# A minibinder against primosomal replication protein N

Target, primosomal replication protein N from Pseudomonadota: MIEGELVELEGLRYTPAGLARVAFKLRHSSMQQEAGMQRQVQCEIPALAIGEAAQQVSRLQPGQMVRAEGFLAQRSLKIAQLVLHIDNVTLR

Starting binder: SPNLYEPAEEFIDEFIEELRHFLPLSSYDMEKIDKYLKNVVKKFFEGKFKYDKETQKFIDFLKKKYPKVDPKLIIKMVVGFFKNFVKLLNQ

Folding the sequences together gives this model.
């Protein structure tokens, strides 16, 4: 589970098999503990929603704060970049 | 070589990646599927494409190869793919 600002929201598209698909990025900012000290964390996480989750995300707008649930997987067999695959997204 | 091959090849590549989410594709399987689907593109432009035949042929191939996978999922993916593939090729 991760919270962030919805940025770089791509338009609703469909996979070759016809599943709804939406790609976006989550801009995450938080304070974490590292070596007993507070550390500011800022990152952008590429995210992908397919099916019902994609339809939910497609109704959101860039700049909205969201809470995202899902799992990490490589973008593809050849591309090691991790992508957050969305199971559920809610406004927060 | 027609200008439409490049968009069709990209669509096929994306479909093979989609299949990997649900089927335990080996590298050999991916190569065979890629070659088969590229041959379907040739049949389409030669006026030899038989939509129902090719759809059923691919469904039968995947069901036989992956008997542990839900056949309804295989049918949905292949039917959806060929429907969208024909739309792409008609552009």
């Amino acid at each position: 589970m991760i919270e962030g600002e919805l940025v770089e929201l791509e338009g609703l598209r469909y996979t070759p098999a016809g599943l709804a698909r939406v790609a976006f990025k989550l801009r995450h900012s938080s304070m974490q503990q590292e070596a007993g000290m507070q550390r500011q964390v800022q990152c952008e996480i590429p995210a992908l929603a397919i099916g019902e989750a994609a339809q939910q995300v497609s109704r959101l707008q860039p700049g909205q704060m969201v809470r995202a649930e899902g799992f990490l997987a490589q973008r593809s067999l050849k591309i090691a970049q991790l992508v957050l695959h969305i199971d559920n997204v809610t406004l927060r | 070589s027609p200008n439409l091959y490049e968009p069709a090849e990209e669509f096929i590549d994306e479909f093979i990646e989609e299949l990997r989410h649900f089927l335990p594709l080996s590298s050999y399987d991916m190569e065979k599927i890629d070659k088969y689907l590229k041959n379907v593109v040739k049949k389409f432009f030669e006026g030899k494409f038989k939509y129902d035949k090719e759809t059923q042929k691919f469904i039968d191939f995947l069901k036989k190869k992956y008997p542990k996978v839900d056949p309804k999922l295989i049918i949905k993916m292949v039917v959806g793919f060929f429907k969208n593939f024909v739309k792409l090729l008609n552009q």

All structures and binding outcomes here are predicted from a modeled interface, not measured.

## Helices 1 and 4 at the target's Pro16 loop

Predicted affinity annotation (p.Glu18Gln/p.Lys76Leu/p.Met77Tyr): a large decline from the template, meaning the best design so far, here the starting binder. In the template, binder Glu18 on helix 1 hydrogen-bonds to target Thr15 and the backbone of target Ala17. On binder helix 4, Met77 rests against that alanine and Lys76 only grazes the target. The mutant cannot be placed reliably, and no single substitution can be blamed.

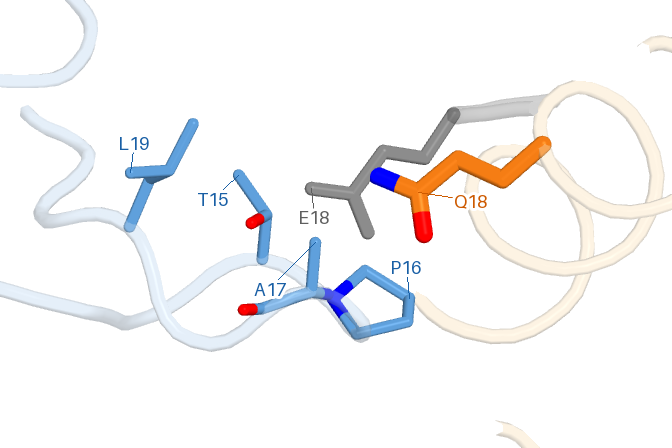
The p.Glu18Gln site near target Thr15, Pro16, Ala17 and Leu19, with the old side chain gray, the new one orange and target residues blue. Here and below, any dashes link polar atoms that lie close in one sampled model; a bond that most other predictions lack is treated as absent in the text.

For p.Gly80Tyr, the predicted effect on binding is strongly unfavorable. Binder Gly80, on helix 4, lies just within reach of target Pro16 and Ala17, and the mutant has no dependable binding position. Glycine has no side chain, so a bulky ring here may stop the helix from approaching the loop.

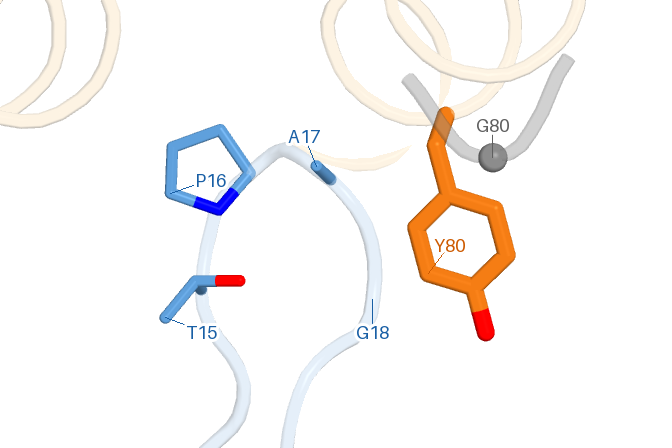
The p.Gly80Tyr site with target Thr15 through Gly18.

The modeled interaction between the target and the p.Glu14Val/p.Arg20Phe/p.Phe81Val mutant suffers badly. In the template, binder Glu14 lies against target Pro16, binder Arg20 meets target Leu77, and binder Phe81 skims the Pro16 loop. The mutant yields no convincing complex, perhaps because two separate patches are disturbed at once.

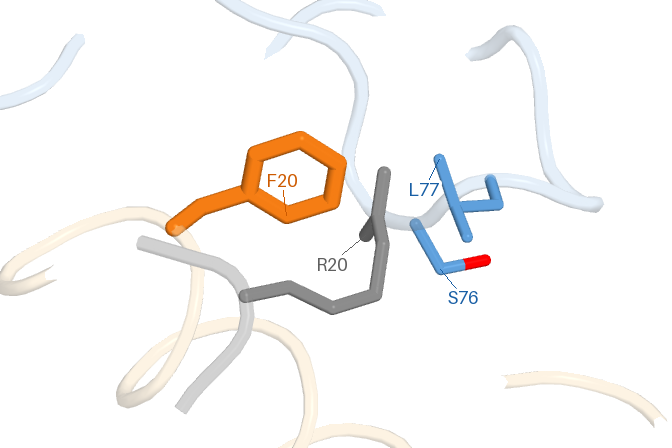
The p.Arg20Phe site with target Ser76 and Leu77.

Predicted affinity for p.Phe11Tyr/p.Met77Lys/p.Gly80Asp declines steeply from the template. The original binder residues gather around target Pro16 and Ala17, and the mutant's placement is uncertain. Adding a hydroxyl and two charges beside these nonpolar side chains could make the patch costly to bury.

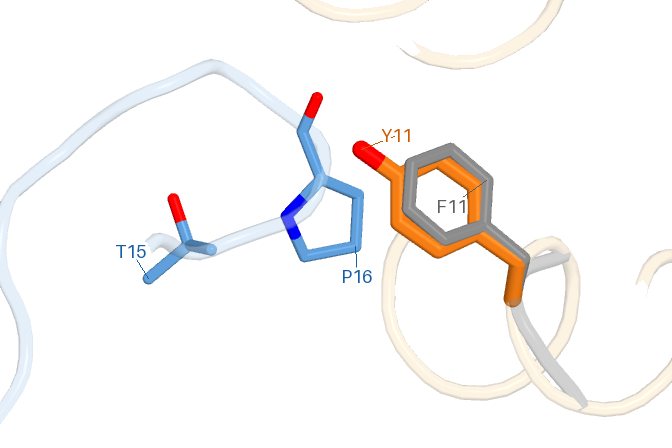
The p.Phe11Tyr site with target Thr15 and Pro16.

For p.Glu6Lys, the prediction is favorable, and this mutant becomes the template. Binder position 6, on helix 1, makes no lasting target contact with either side chain. Elsewhere, binder Asp13 gains a salt bridge to target Lys78, and binder Lys76 settles against target Leu19. The charge reversal may act indirectly, though the contacts do not show how.

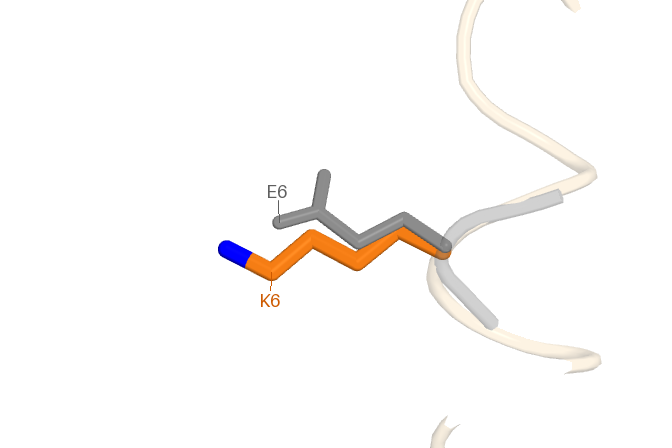
The p.Glu6Lys site, with no target residue close enough to draw.

The computed interaction with the p.Phe15Tyr/p.Glu18Tyr/p.Met77Ile mutant suffers greatly. In the template, binder Phe15 covers target Pro16, binder Met77 touches target Ala17, and binder Glu18 supplies hydrogen bonds. No reliable arrangement emerges for the mutant. Tyrosine probably cannot reproduce the glutamate's bonding geometry, although the other substitutions may contribute.

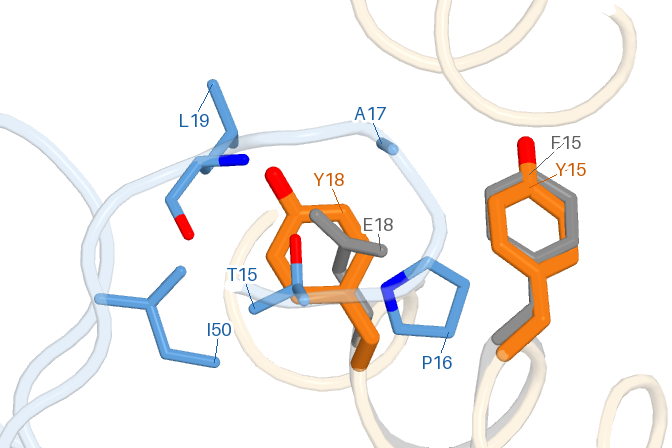
The p.Phe15Tyr/p.Glu18Tyr sites with target Thr15, Pro16, Ala17, Leu19 and Ile50.

## Around target Ile50 and Gln74, and the binder's periphery

Predicted affinity annotation (p.Tyr66Phe): no real departure from the template, which is kept. This binder loop position has no steady contact with the target before or after, so its hydroxyl appears to matter little.

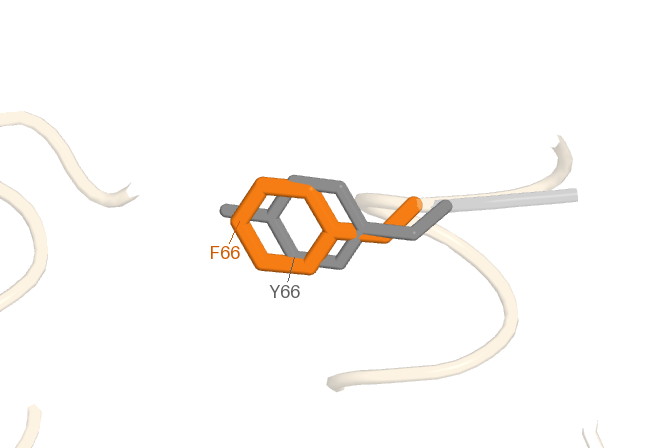
The p.Tyr66Phe site, with no target residue in drawing range.

Against this target, p.Phe22Ile is predicted to be very unfavorable. Binder Phe22, on helix 1, spans target Leu19 and Ile50, whereas isoleucine holds neither. The binder also loses the hydrogen bond from Arg20 to the target Gln74 backbone, the contact of His21 with target His85, and that of Lys76 with target Leu19. A new salt bridge from binder Glu14 to target Arg21 does not compensate. Hydrophobicity alone seems insufficient without the ring's reach and shape.

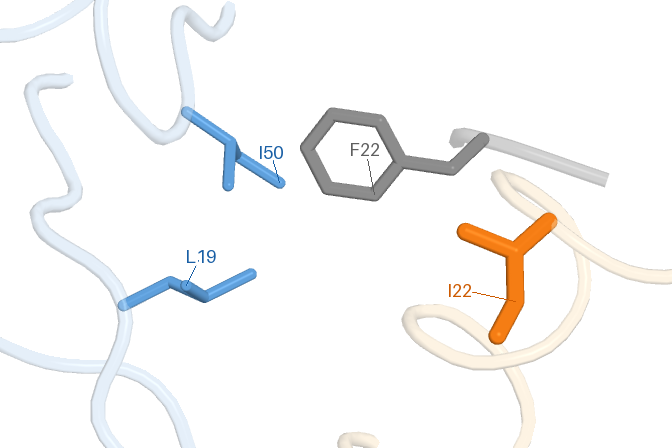
The p.Phe22Ile site with target Leu19 and Ile50.

The interaction between the target and the p.Glu18His/p.His21Tyr/p.Phe22Met mutant is expected to suffer severely. Binder His21 ordinarily nestles against target Ile50 and His85, hydrogen-bonding to the latter and to the target Ile86 backbone. Replacing it along with binder Glu18 and Phe22 alters a whole cluster of polar and nonpolar contacts, which may explain why no trustworthy complex results.

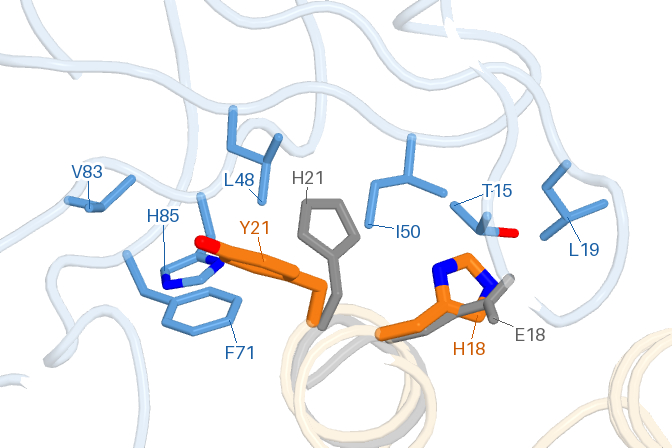
The p.Glu18His/p.His21Tyr sites with target residues including Thr15, Leu19, Ile50 and His85.

Computed affinity for p.Arg20Gln improves over the template, and the substitution is carried forward with p.Glu6Lys. Glutamine keeps the hydrogen bond to the target Gln74 backbone. One helical turn away, binder Glu17 gains salt bridges to target Arg21 and Arg75 and a contact with target Leu48. Removing a positive charge near these arginines plausibly lets helix 1 sit more comfortably.

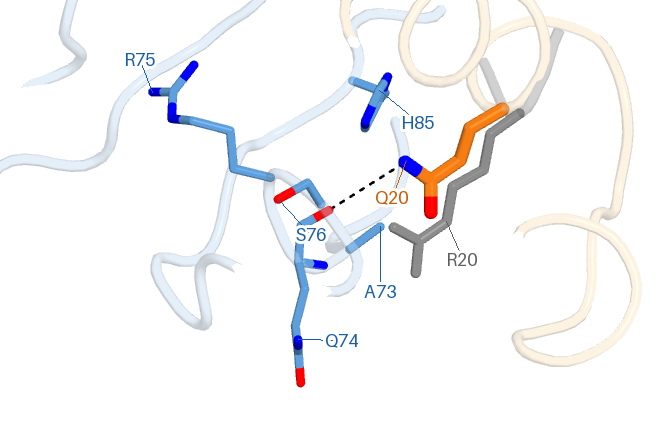
The p.Arg20Gln site with target Ala73 through Ser76 and His85.

For p.Phe58Leu, the prediction is essentially no effect, and the template stays. Neither side chain at this position on binder helix 3 steadily engages the target, and the smaller hydrophobic residue appears tolerated.

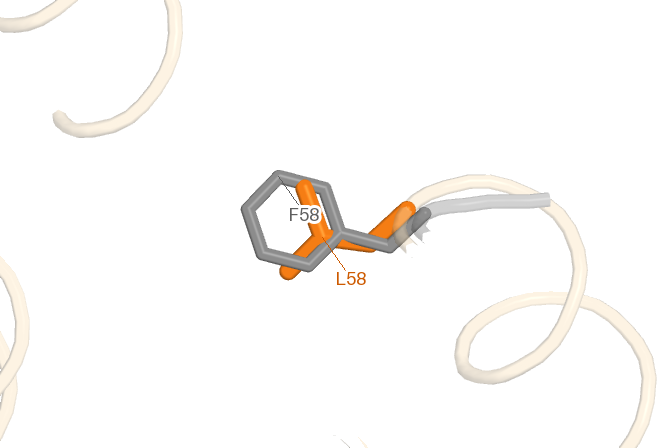
The p.Phe58Leu site, with no target residue near enough to show.

## The middle of helix 1, facing target Thr15 to Ala17

The modeled interaction with the p.Phe15Trp mutant suffers heavily. Tryptophan still lies against target Pro16, but binder Glu17 loses its salt bridges and its contact with target Leu48. The larger ring may shift helix 1, preserving the local contact at the expense of others.

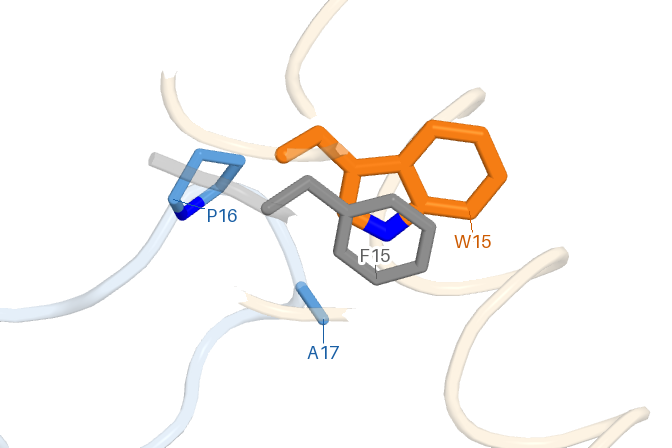
The p.Phe15Trp site with target Pro16 and Ala17.

Predicted affinity annotation (p.Glu18His): a large decline from the template. Binder Glu18 hydrogen-bonds to target Thr15 and the target Ala17 backbone, and in this template it also touches target Ile50. With histidine, the binder cannot be positioned with confidence. This mutant isolates position 18 and suggests that an imidazole is a poor stand-in for a carboxylate on a flexible arm.

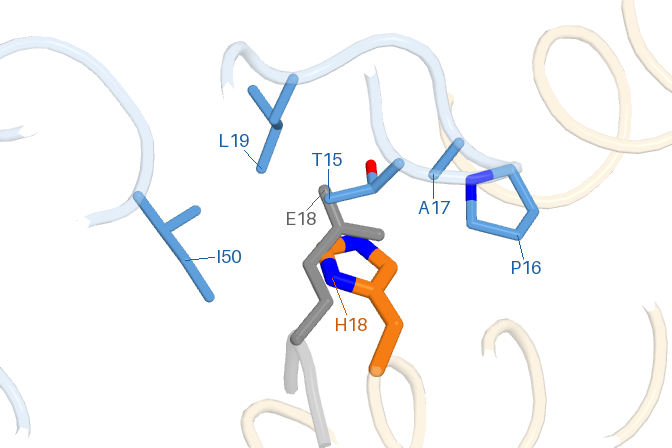
The p.Glu18His site with target Thr15, Pro16, Ala17, Leu19 and Ile50.

The combination p.Glu17Asp/p.Glu18Phe/p.Phe81Ile is computed to be highly unfavorable. It shortens the binder side chain that reaches target Arg21 and Arg75, removes the hydrogen-bonding group of binder Glu18, and takes a ring away from target Pro16. The bound arrangement is unresolved. Losing Glu18 might be enough, given the preceding mutant.

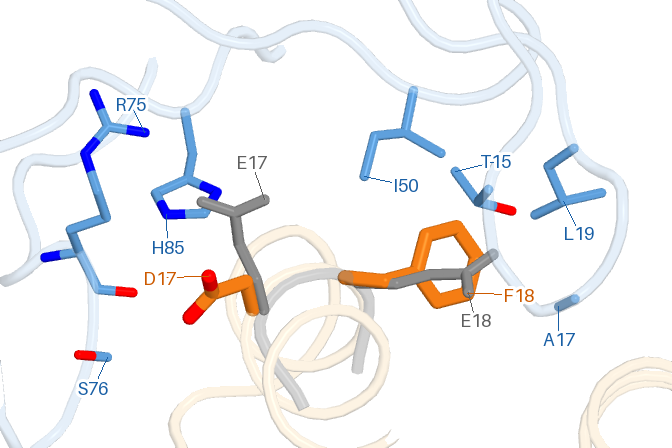
The p.Glu17Asp/p.Glu18Phe sites with target residues including Thr15, Ala17, Ile50 and Arg75.

## The target strands bearing Leu48 and His85

The predicted interaction between the target and the p.Glu17Leu/p.Phe44Tyr/p.Phe85Leu mutant benefits, and all three substitutions join the template. Binder Leu17 gives up the salt bridges but stays against target Leu48, a natural partner for a nonpolar side chain. Binder positions 44 and 85, on helices 2 and 4, have no persistent target contact either way. Hydrophobic packing may be worth more here than the charge pairs, but the gain cannot be assigned to Leu17 alone.

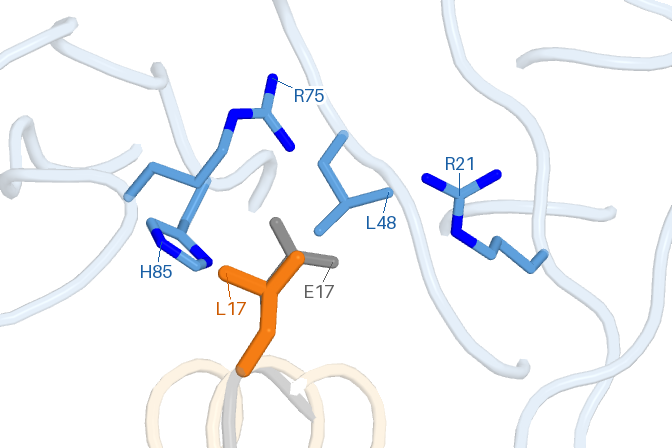
The p.Glu17Leu site with target Arg21, Leu48, Arg75 and His85.

Expected affinity for p.His21Met falls far below the template. Binder His21 fits against target Ala49, Ile50 and His85 and hydrogen-bonds to the last, while methionine retains only Ile50. Binder Leu17 also leaves target Leu48, and binder Glu18 and Phe22 leave target Ile50. The histidine's polar ring therefore seems to help seat this whole stretch of helix.

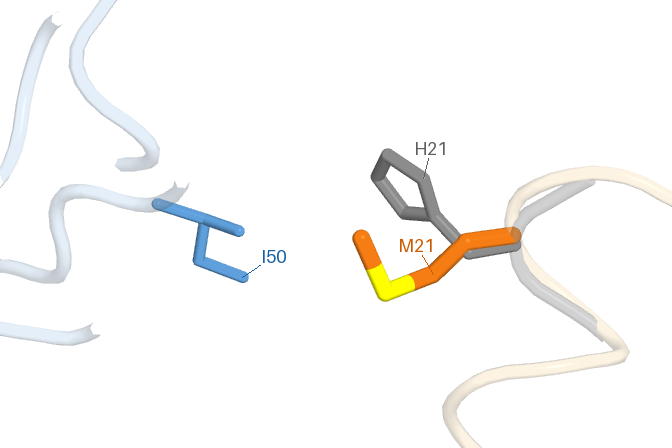
The p.His21Met site with target Ile50.

For p.Leu17Asp/p.Gln20Ser/p.Met77Tyr, the prediction is strongly unfavorable. Binder position 17 trades target Leu48 for target Ser76 and Leu77, hydrogen-bonding to the latter's backbone. Binder Gln20 only brushes the region around target Gln74 in this template, and serine just grazes target Leu77. Binder Tyr77 keeps target Ala17 and adds target Leu19, but binder Glu18 and His21 lose target Ile50, and His21 no longer rests against target His85. Helix 1 appears to slip from the strands toward the loop, and the new contacts do not make up for it.

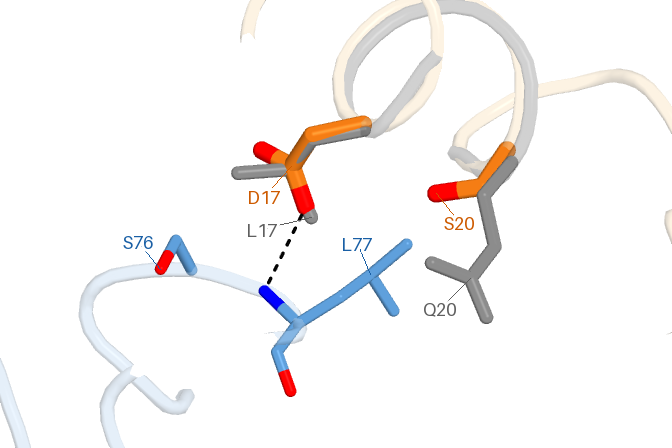
The p.Leu17Asp/p.Gln20Ser sites with target Ser76 and Leu77.

## The whole interface

The best design carries p.Glu6Lys/p.Glu17Leu/p.Arg20Gln/p.Phe44Tyr/p.Phe85Leu. It is predicted to bind far better than the starting binder, and its interface is modeled with confidence.

Final binder: SPNLYKPAEEFIDEFILELQHFLPLSSYDMEKIDKYLKNVVKKYFEGKFKYDKETQKFIDFLKKKYPKVDPKLIIKMVVGFFKNLVKLLNQ

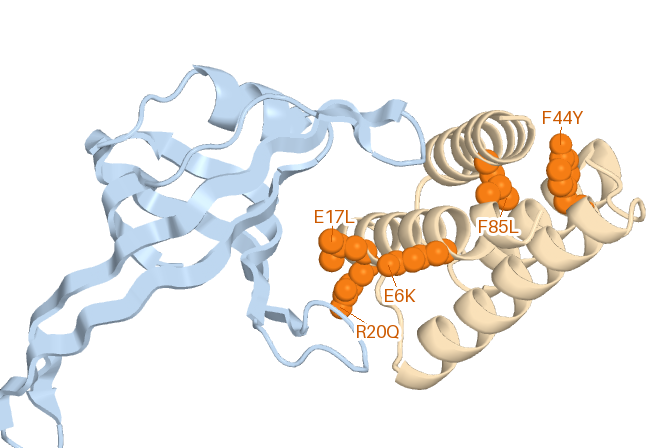
The final complex, with the target pale blue, the binder pale orange and side chains that differ from the start as orange spheres.

The predictions favor a binder that encloses target Pro16 and Ala17 with largely nonpolar side chains: Phe11, Phe15, Met77 and Phe81, supported by Glu14 and a hydrogen bond from Asn84 to the target backbone. Along binder helix 1, they favor glutamate at 18 for hydrogen bonds to target Thr15 and Ala17, histidine at 21 against target His85, and phenylalanine at 22 across target Leu19 and Ile50. They also prefer neutral glutamine to arginine at binder position 20 and lysine to glutamate at 6. Leucine at 17 suits target Leu48, though its benefit is seen only in combination.

The substitutions to avoid, on these predictions, are those that add bulk at binder position 15 or 80, shorten the side chain at 22, or replace the hydrogen-bonding groups at 18 and 21.